# Fitting a Nanobody to a Helical Site on a Phosphotransferase Family Protein

A glutamine stands out on this mostly helical site, hydrogen-bonded to the backbone of two loops of the starting nanobody. It belongs to the target, a phosphotransferase enzyme family protein from Comamonadaceae. Every structure and every effect on binding described here comes from computation, not experiment.

Target sequence: MLPRDSAAHAPKLIDWDGWHLGVGVWDLAYMMAVQWDRGVRQRFEMPLLDRYHAALAASGVTGYSREALQEDYRLAVLMHMRTPIARFARTMSAYVWWPQLTRIQHAVEDLRCLDLLA

Starting nanobody: QVQLVESGGGLVQAGGSLRLSCAASGFPLSIAITAWYRQAPGKEREWVAAIYAVDNTTKYADSVKGRFTISRDNAKNTVYLQMNSLKPEDTAVYYCYVFGLTEYWGQGTQVTVSA

In silico complex, binder last:
């Protein structure tokens, strides 16, 4: 699982190679689309997906295109809609789940994830 | 249990208007993304419109921009699709979609636009 960092600890401070060998697209979507502010996500999202794809290729994964990764990521972002809603349903503080709801809904909008259900 | 009930469909002449309703129970639409999809016979389902909870942003498919308006009434826990200037190409079953703890789909309401 990717470590969760605040915007003050920009992703470039993380040991990328060791970090990515154990990470799935679900965890990337959680980090970027649920935890990061919209502006930070929009700036780093595509470069980080590019790095992840390169790390998969370097680890021996073949036949998995960058475009396939993009679609898997968009689906993971859409499915993470339930993450802050589940926290609402468990009566967690709105200070926690409302910002996460905001971020994930902006990501669903920005990445046009609703088209995946067509 | 979350339940969605669509209503407001029917037969209308081209150029006419209809308002679809999607009444939800068991989950507050005020925190959900709510969308309308449609499916014409023999065609793939397509996205039509969406309303986002956190900023009330609305988005529309190009084919309906300027003609359709999505809105939400939180007190009634209901989302609406106002469809104006209807065309025969708008003929389809219209489905309400809500992403809550899981995906929820309505049963669909038929809209038929005659020439």
């Amino acid at each position: 699982m990717l470590p969760r960092d605040s915007a003050a600890h920009a992703p470039k401070l993380i040991d990328w190679d060791g970090w990515h060998l154990g990470v799935g697209v679900w965890d990337l979507a959680y980090m970027m689309a649920v935890q990061w502010d919209r502006g930070v996500r929009q700036r780093f999202e595509m470069p980080l997906l590019d790095r992840y794809h390169a790390a998969l290729a370097a680890s021996g994964v073949t036949g998995y295109s960058r475009e396939a990764l993009q679609e898997d990521y968009r689906l993971a972002v859409l499915m993470h809609m339930r993450t802050p809603i589940a926290r609402f349903a468990r009566t967690m503080s709105a200070y926690v789940w409302w910002p996460q709801l905001t971020r994930i809904q902006h990501a669903v909008e920005d990445l046009r994830c609703l088209d995946l259900l067509a | 249990q979350v339940q969605l009930v669509e209503s407001g469909g029917g037969l209308v002449q081209a150029g006419g208007s209809l308002r679809l309703s999607c009444a939800a129970s068991g989950f507050p639409l005020s925190i959900a993304i709510t969308a309308w999809y449609r499916q014409a016979p023999g065609k793939e389902r397509e996205w039509v419109a969406a309303i986002y909870a956190v900023d009330n942003t609305t988005k529309y498919a190009d084919s309906v921009k300027g003609r359709f308006t999505i809105s939400r009434d939180n007190a009634k826990n209901t989302v609406y699709l106002q469809m104006n200037s209807l065309k025969p190409e708008d003929t389809a079953v219209y489905y309400c979609y809500v992403f809550g703890l899981t995906e929820y789909w309505g049963q669909g309401t038929q809209v038929t636009v005659s020439a």

Residues are numbered sequentially along each chain, not by an antibody scheme. Each variant makes one change to the binder and is compared with the current lead, initially the starting nanobody.

## The CDR2 and CDR3 contacts

Problem: Binder Phe99, in CDR3, rests against target Leu78, Met79 and Met81. What does Phe99 to Ala do?

Solution: The variant ranks far lower, and no reliable pose emerges. Alanine is probably too short to reach this hydrophobic patch.

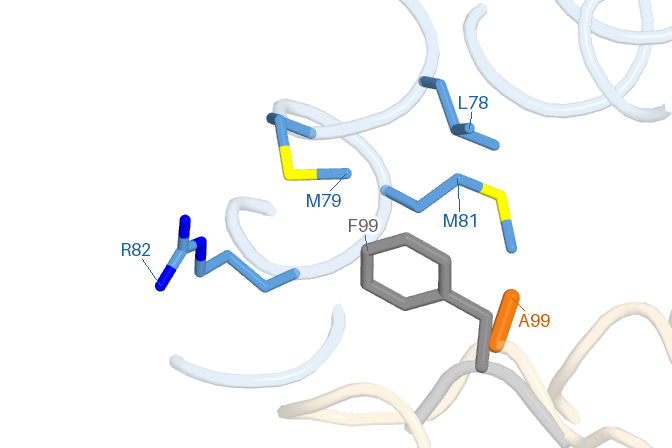
Phe99 to Ala, with the old side chain gray, the new one orange, and target Leu78, Met79, Met81 and Arg82 blue. Here and below, any dashes link polar atoms that lie close in one sampled model; the text counts only contacts that most of the models share.

Problem: In CDR2, binder Val54 touches target Trp98, Leu101, Thr102 and Gln105, and its backbone hydrogen-bonds to that glutamine. How does Val54 to Ser fare?

Solution: It is expected to hurt greatly, leaving the binder's placement uncertain. A hydroxyl may be costly to bury among these largely nonpolar neighbors.

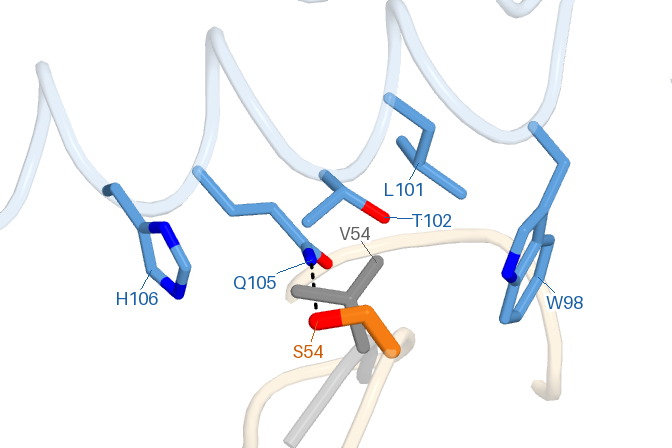
Val54 to Ser beside target Trp98, Leu101, Thr102 and Gln105.

Problem: Binder Tyr52, also in CDR2, lies against target Gln105 and Glu109. What follows from Tyr52 to Gln?

Solution: The ranking falls steeply, and the complex cannot be modelled with confidence. Glutamine remains polar but presumably cannot replace the ring's broad packing surface.

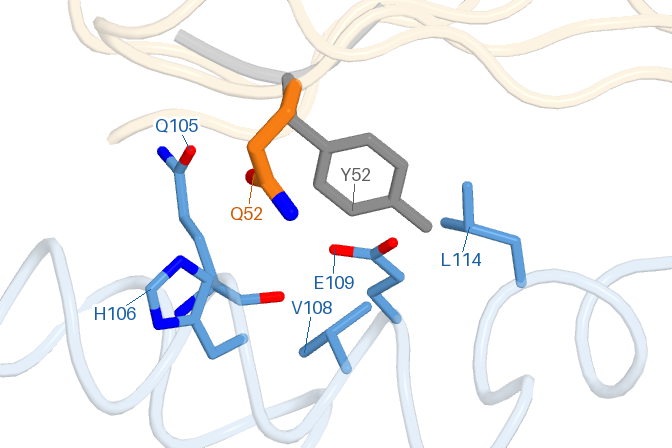
Tyr52 to Gln near target Gln105, Val108 and Glu109.

Problem: Binder Gly100, in CDR3, only grazes target Arg82 and Ile85. What about Gly100 to Phe?

Solution: This variant ranks far lower and has no dependable pose. The ring may lack room, or the loop may need glycine's backbone freedom.

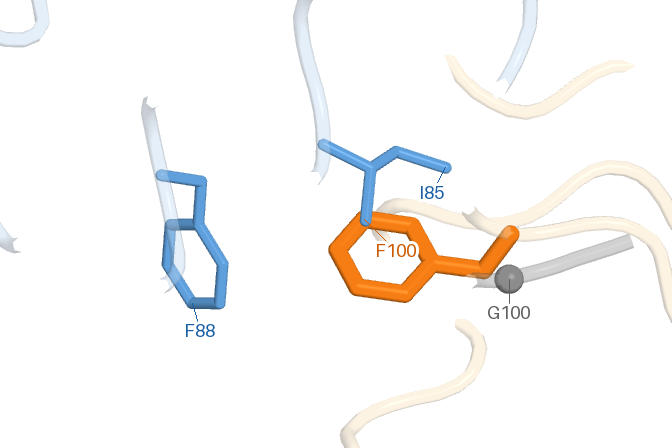
Gly100 to Phe near target Ile85 and Phe88.

## CDR1 and the base of CDR3

Problem: In CDR1, binder Ile31 meets target Phe88 and Trp97, with a backbone hydrogen bond to target Gln105. How does Ile31 to Met compare?

Solution: It ranks lower. Methionine keeps both aromatic contacts and reaches target Leu101, but loses the backbone bond. Although binder Asp55 gains a bond to target Gln105, isoleucine's shape may seat the loop better.

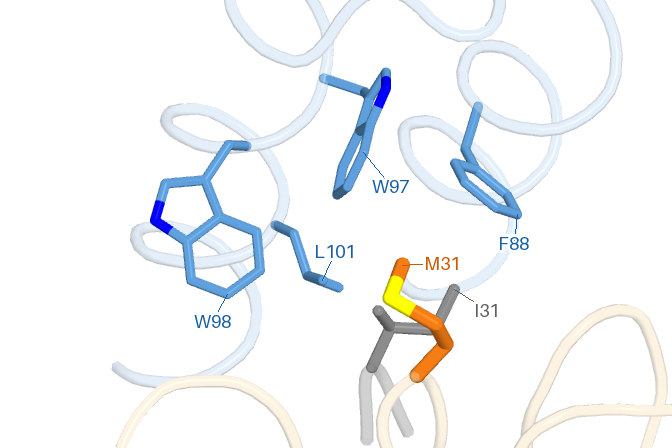
Ile31 to Met among target Phe88, Trp97 and Leu101.

Problem: Binder Tyr97, at the base of CDR3, leans on target Leu117. What happens with Tyr97 to Ala?

Solution: The change is expected to hurt badly, and no convincing pose is found. Removing the ring likely leaves a gap beside the leucine.

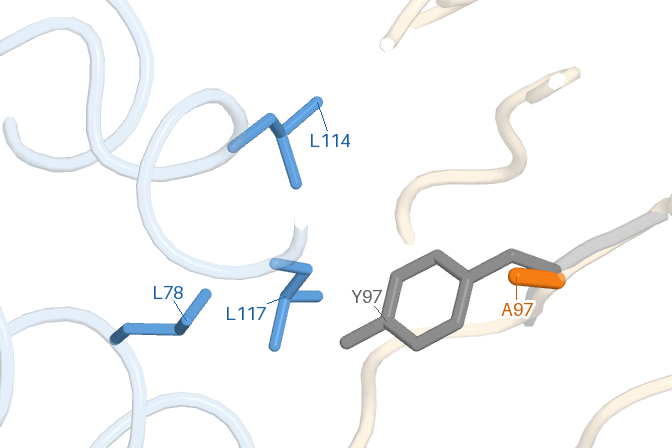
Tyr97 to Ala near target Leu78, Leu114 and Leu117.

Problem: Binder Pro28, in CDR1, sits against target Phe88. Where does Pro28 to Met rank?

Solution: It falls below the current lead. Methionine hardly reaches that ring, and binder Ile31 loses its backbone bond to target Gln105. Proline's rigidity may help shape CDR1.

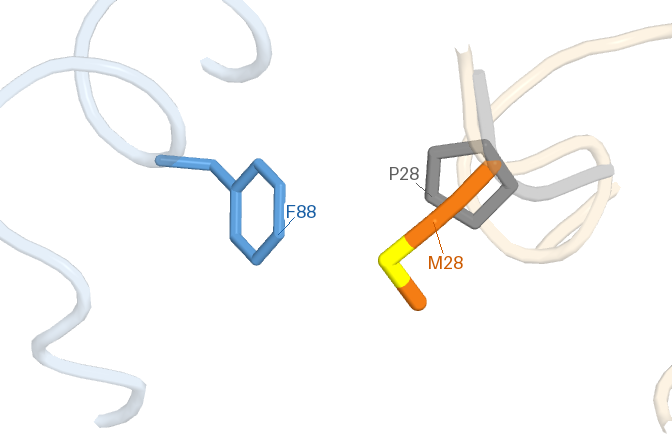
Pro28 to Met beside target Phe88.

Problem: Binder Ile31 contacts target Phe88 and Trp97 and bonds to target Gln105. What does Ile31 to Val do?

Solution: It is expected to hurt. Like methionine, valine retains the aromatic contacts but loses the backbone bond, suggesting that both length and branching matter here.

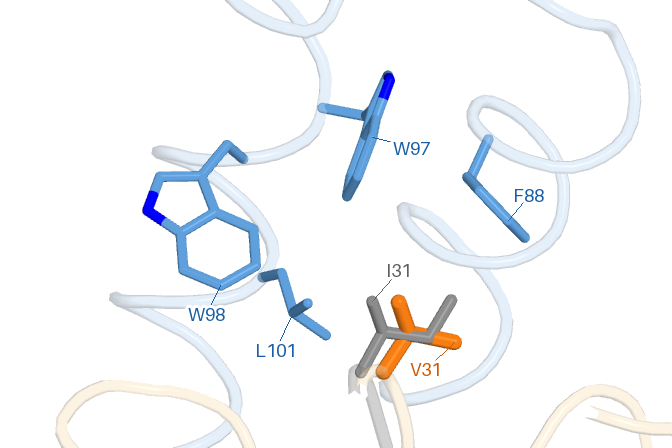
Ile31 to Val beside target Phe88 and Trp97.

## The loops against the target's helices

Problem: The binder's own Leu101, in CDR3, touches target Ile85 and Ala86. How does Leu101 to Tyr fare?

Solution: The variant ranks higher and becomes the current lead. Tyrosine contacts target Ile85 and Ala89, while binder Phe99 gains contact with target Arg82. The longer, flat side chain plausibly covers more of this nonpolar helix face.

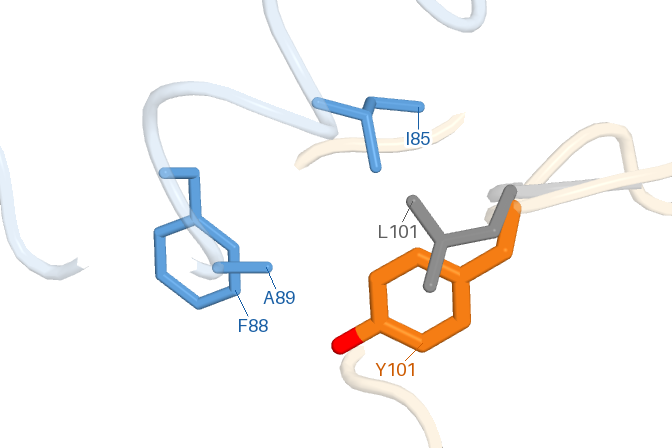
Binder Leu101 to Tyr near target Ile85, Phe88 and Ala89.

Problem: Binder Val54 nestles among target Trp98, Leu101, Thr102 and Gln105. What comes of Val54 to Ala?

Solution: The ranking is about the same, and the lead keeps valine. Alanine gives up target Trp98 and Leu101 but retains the other contacts and the backbone bond. Serine's trouble, in the earlier lead, therefore seems to be polarity more than size.

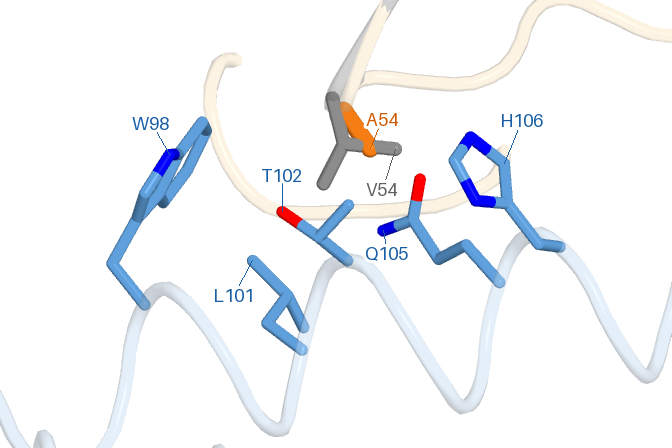
Val54 to Ala near target Trp98, Thr102 and Gln105.

Problem: Binder Phe99 now covers target Leu78, Met79, Met81 and Arg82. What about Phe99 to Met?

Solution: This change is expected to help and is carried forward. Methionine keeps all but the arginine contact. Binder Ile31 gains target Ile85 and binder Tyr97 gains target Leu114, though binder Pro28 leaves target Phe88. A long, flexible chain may let the surfaces settle together better.

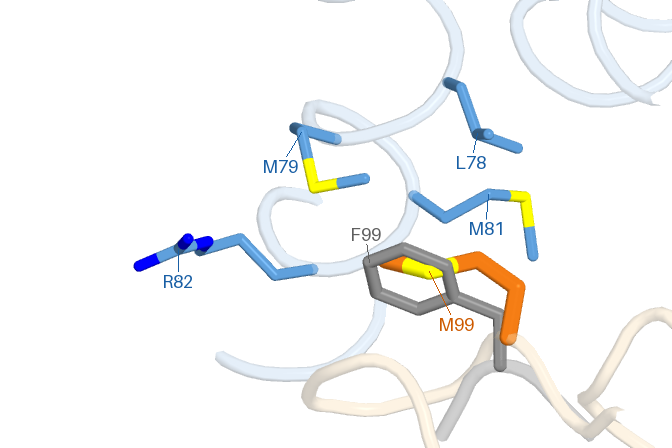
Phe99 to Met against target Leu78, Met79 and Met81.

Problem: Binder Tyr52 now touches target Gln105, Val108 and Glu109. How does Tyr52 to Leu compare?

Solution: It ranks far lower. Leucine trades target Val108 for Leu114, binder Ile33 loses target Gln105 and Val108, and binder Tyr37 loses its bond to the backbone of target Leu114. With glutamine also faring poorly, the aromatic ring appears important.

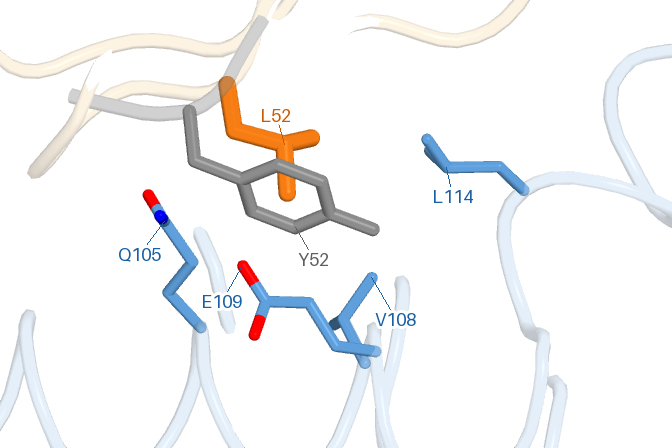
Tyr52 to Leu near target Gln105, Val108, Glu109 and Leu114.

Problem: Binder Ala53, in CDR2, hydrogen-bonds through its backbone to target Gln105. What does Ala53 to Asn do?

Solution: The ranking drops. The bond survives, but binder Tyr52 loses contact with that glutamine, so the larger polar side chain may disturb its neighbor.

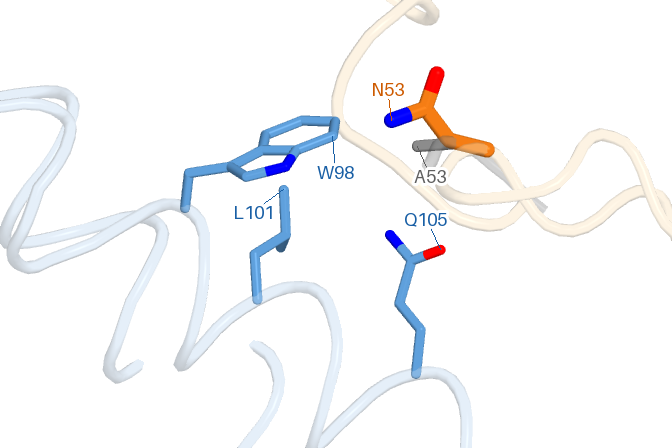
Ala53 to Asn near target Trp98, Leu101 and Gln105.

Problem: Binder Val54 still meets target Trp98, Leu101, Thr102 and Gln105. What follows from Val54 to Trp?

Solution: It is expected to hurt. Tryptophan touches target Trp97, Trp98 and Leu101 but loses target Thr102 and Gln105, including the backbone bond. Its bulk probably displaces the loop.

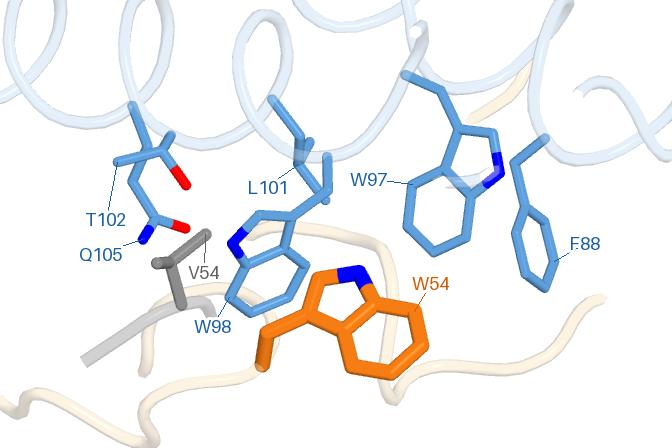
Val54 to Trp among target Trp97, Trp98, Leu101 and Gln105.

## The patch around target Met79

Problem: Binder Glu103, in CDR3, lightly brushes target Met79 and Leu117. Where does Glu103 to Ile rank?

Solution: It lands far below the current lead. Isoleucine settles against target Met79 and binder Pro28 regains target Phe88, so the contacts do not explain the drop.

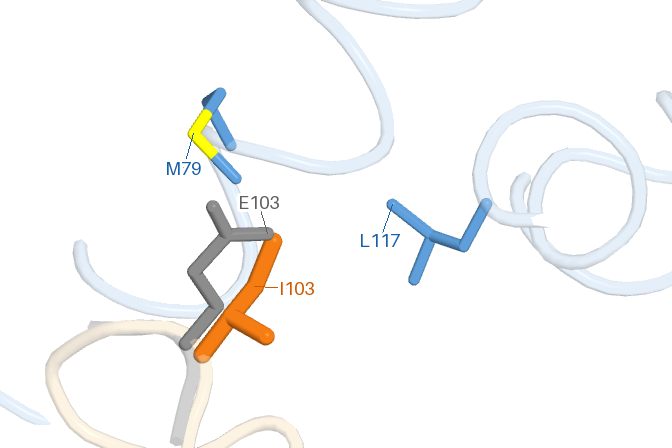
Glu103 to Ile near target Met79 and Leu117.

Problem: Binder Met99 spans target Leu78, Met79 and Met81. How does Met99 to Leu fare?

Solution: This variant ranks lower. Leucine misses target Met79, and binder Tyr97 loses target Leu114. The position seems to need reach as well as hydrophobicity.

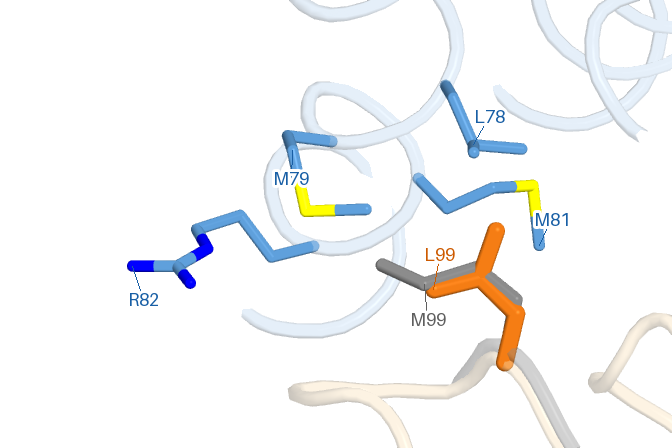
Met99 to Leu beside target Leu78, Met79 and Met81.

## The surface around target Gln105

Problem: Binder Ala53 offers its backbone to target Gln105. What happens with Ala53 to Pro?

Solution: It ranks higher and becomes the current lead. Proline, which has no backbone NH, gives up the hydrogen bond but touches target Leu101. That nonpolar contact and a stiffer loop may outweigh the loss.

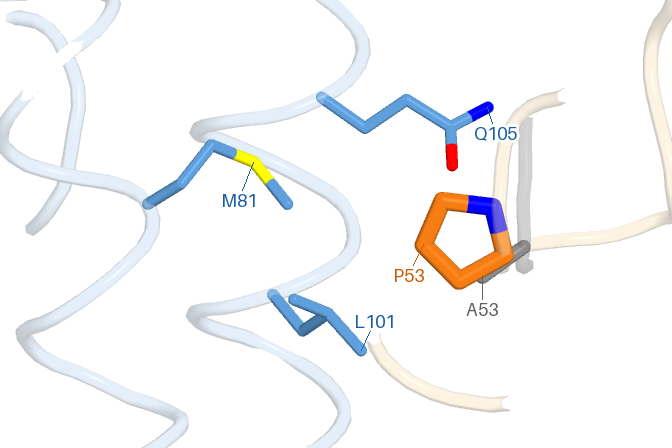
Ala53 to Pro near target Met81, Leu101 and Gln105.

Problem: Binder Ile33, in CDR1, contacts target Met81, Val108 and Leu114. What about Ile33 to Asn?

Solution: The change is expected to hurt severely, and the binding mode becomes unclear. A polar amide likely suits this hydrophobic cluster poorly.

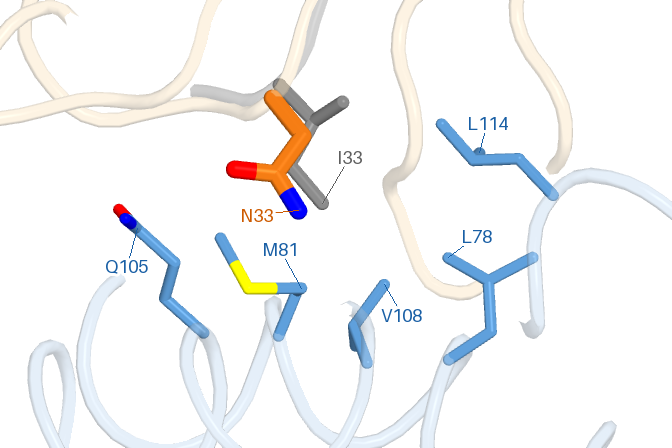
Ile33 to Asn near target Met81, Val108 and Leu114.

Problem: With binder Ile33 against target Met81, Val108 and Leu114, how does Ile33 to Val compare?

Solution: It ranks far lower. The binder moves, valine meets target Trp36 instead, and binder Met99 loses target Leu78. Isoleucine's extra carbon may be needed to anchor the pose.

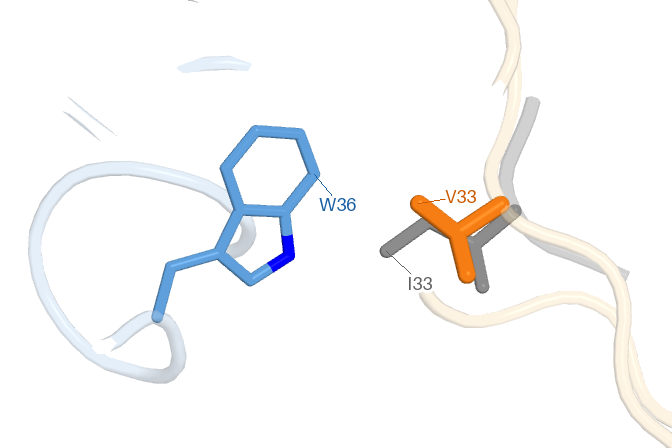
Ile33 to Val beside target Trp36.

## The whole interface

The best design carries Ala53 to Pro, Phe99 to Met and Leu101 to Tyr. It ranks far higher than the start, and its interface is predicted with confidence.

Final nanobody: QVQLVESGGGLVQAGGSLRLSCAASGFPLSIAITAWYRQAPGKEREWVAAIYPVDNTTKYADSVKGRFTISRDNAKNTVYLQMNSLKPEDTAVYYCYVMGYTEYWGQGTQVTVSA

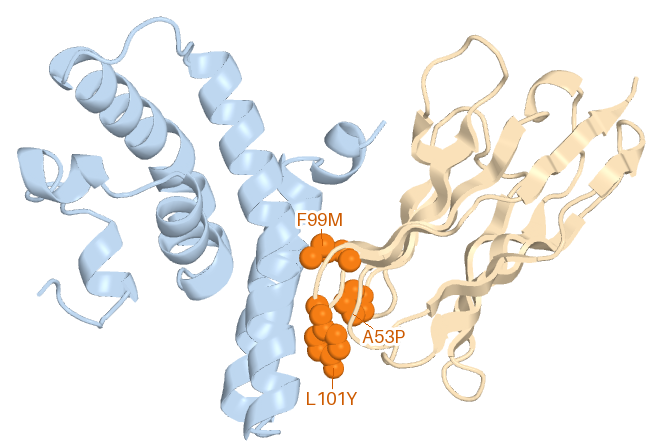
The final complex, with the target pale blue, the binder pale orange and the changed side chains as orange spheres.

The predictions favor closely fitted, mostly nonpolar side chains. In the binder's CDR3, that means methionine at 99 for target Leu78, Met79 and Met81, tyrosine at 101 for target Ile85 and Ala89, and tyrosine at 97 for target Leu117. In CDR1, they favor Pro28, Ile31 and especially Ile33. CDR2 does best with an aromatic ring at 52, proline at 53 and a small nonpolar residue at 54 whose backbone bonds to target Gln105. Binder Tyr37 and Arg45 bond to the target's backbone, and binder Lys59 pairs with target Glu109, though no variant tests them.

The same predictions argue against polar side chains at binder positions 33, 53 and 54, bulky rings at 54 and 100, alanine at 97 and 99, and isoleucine in place of Glu103.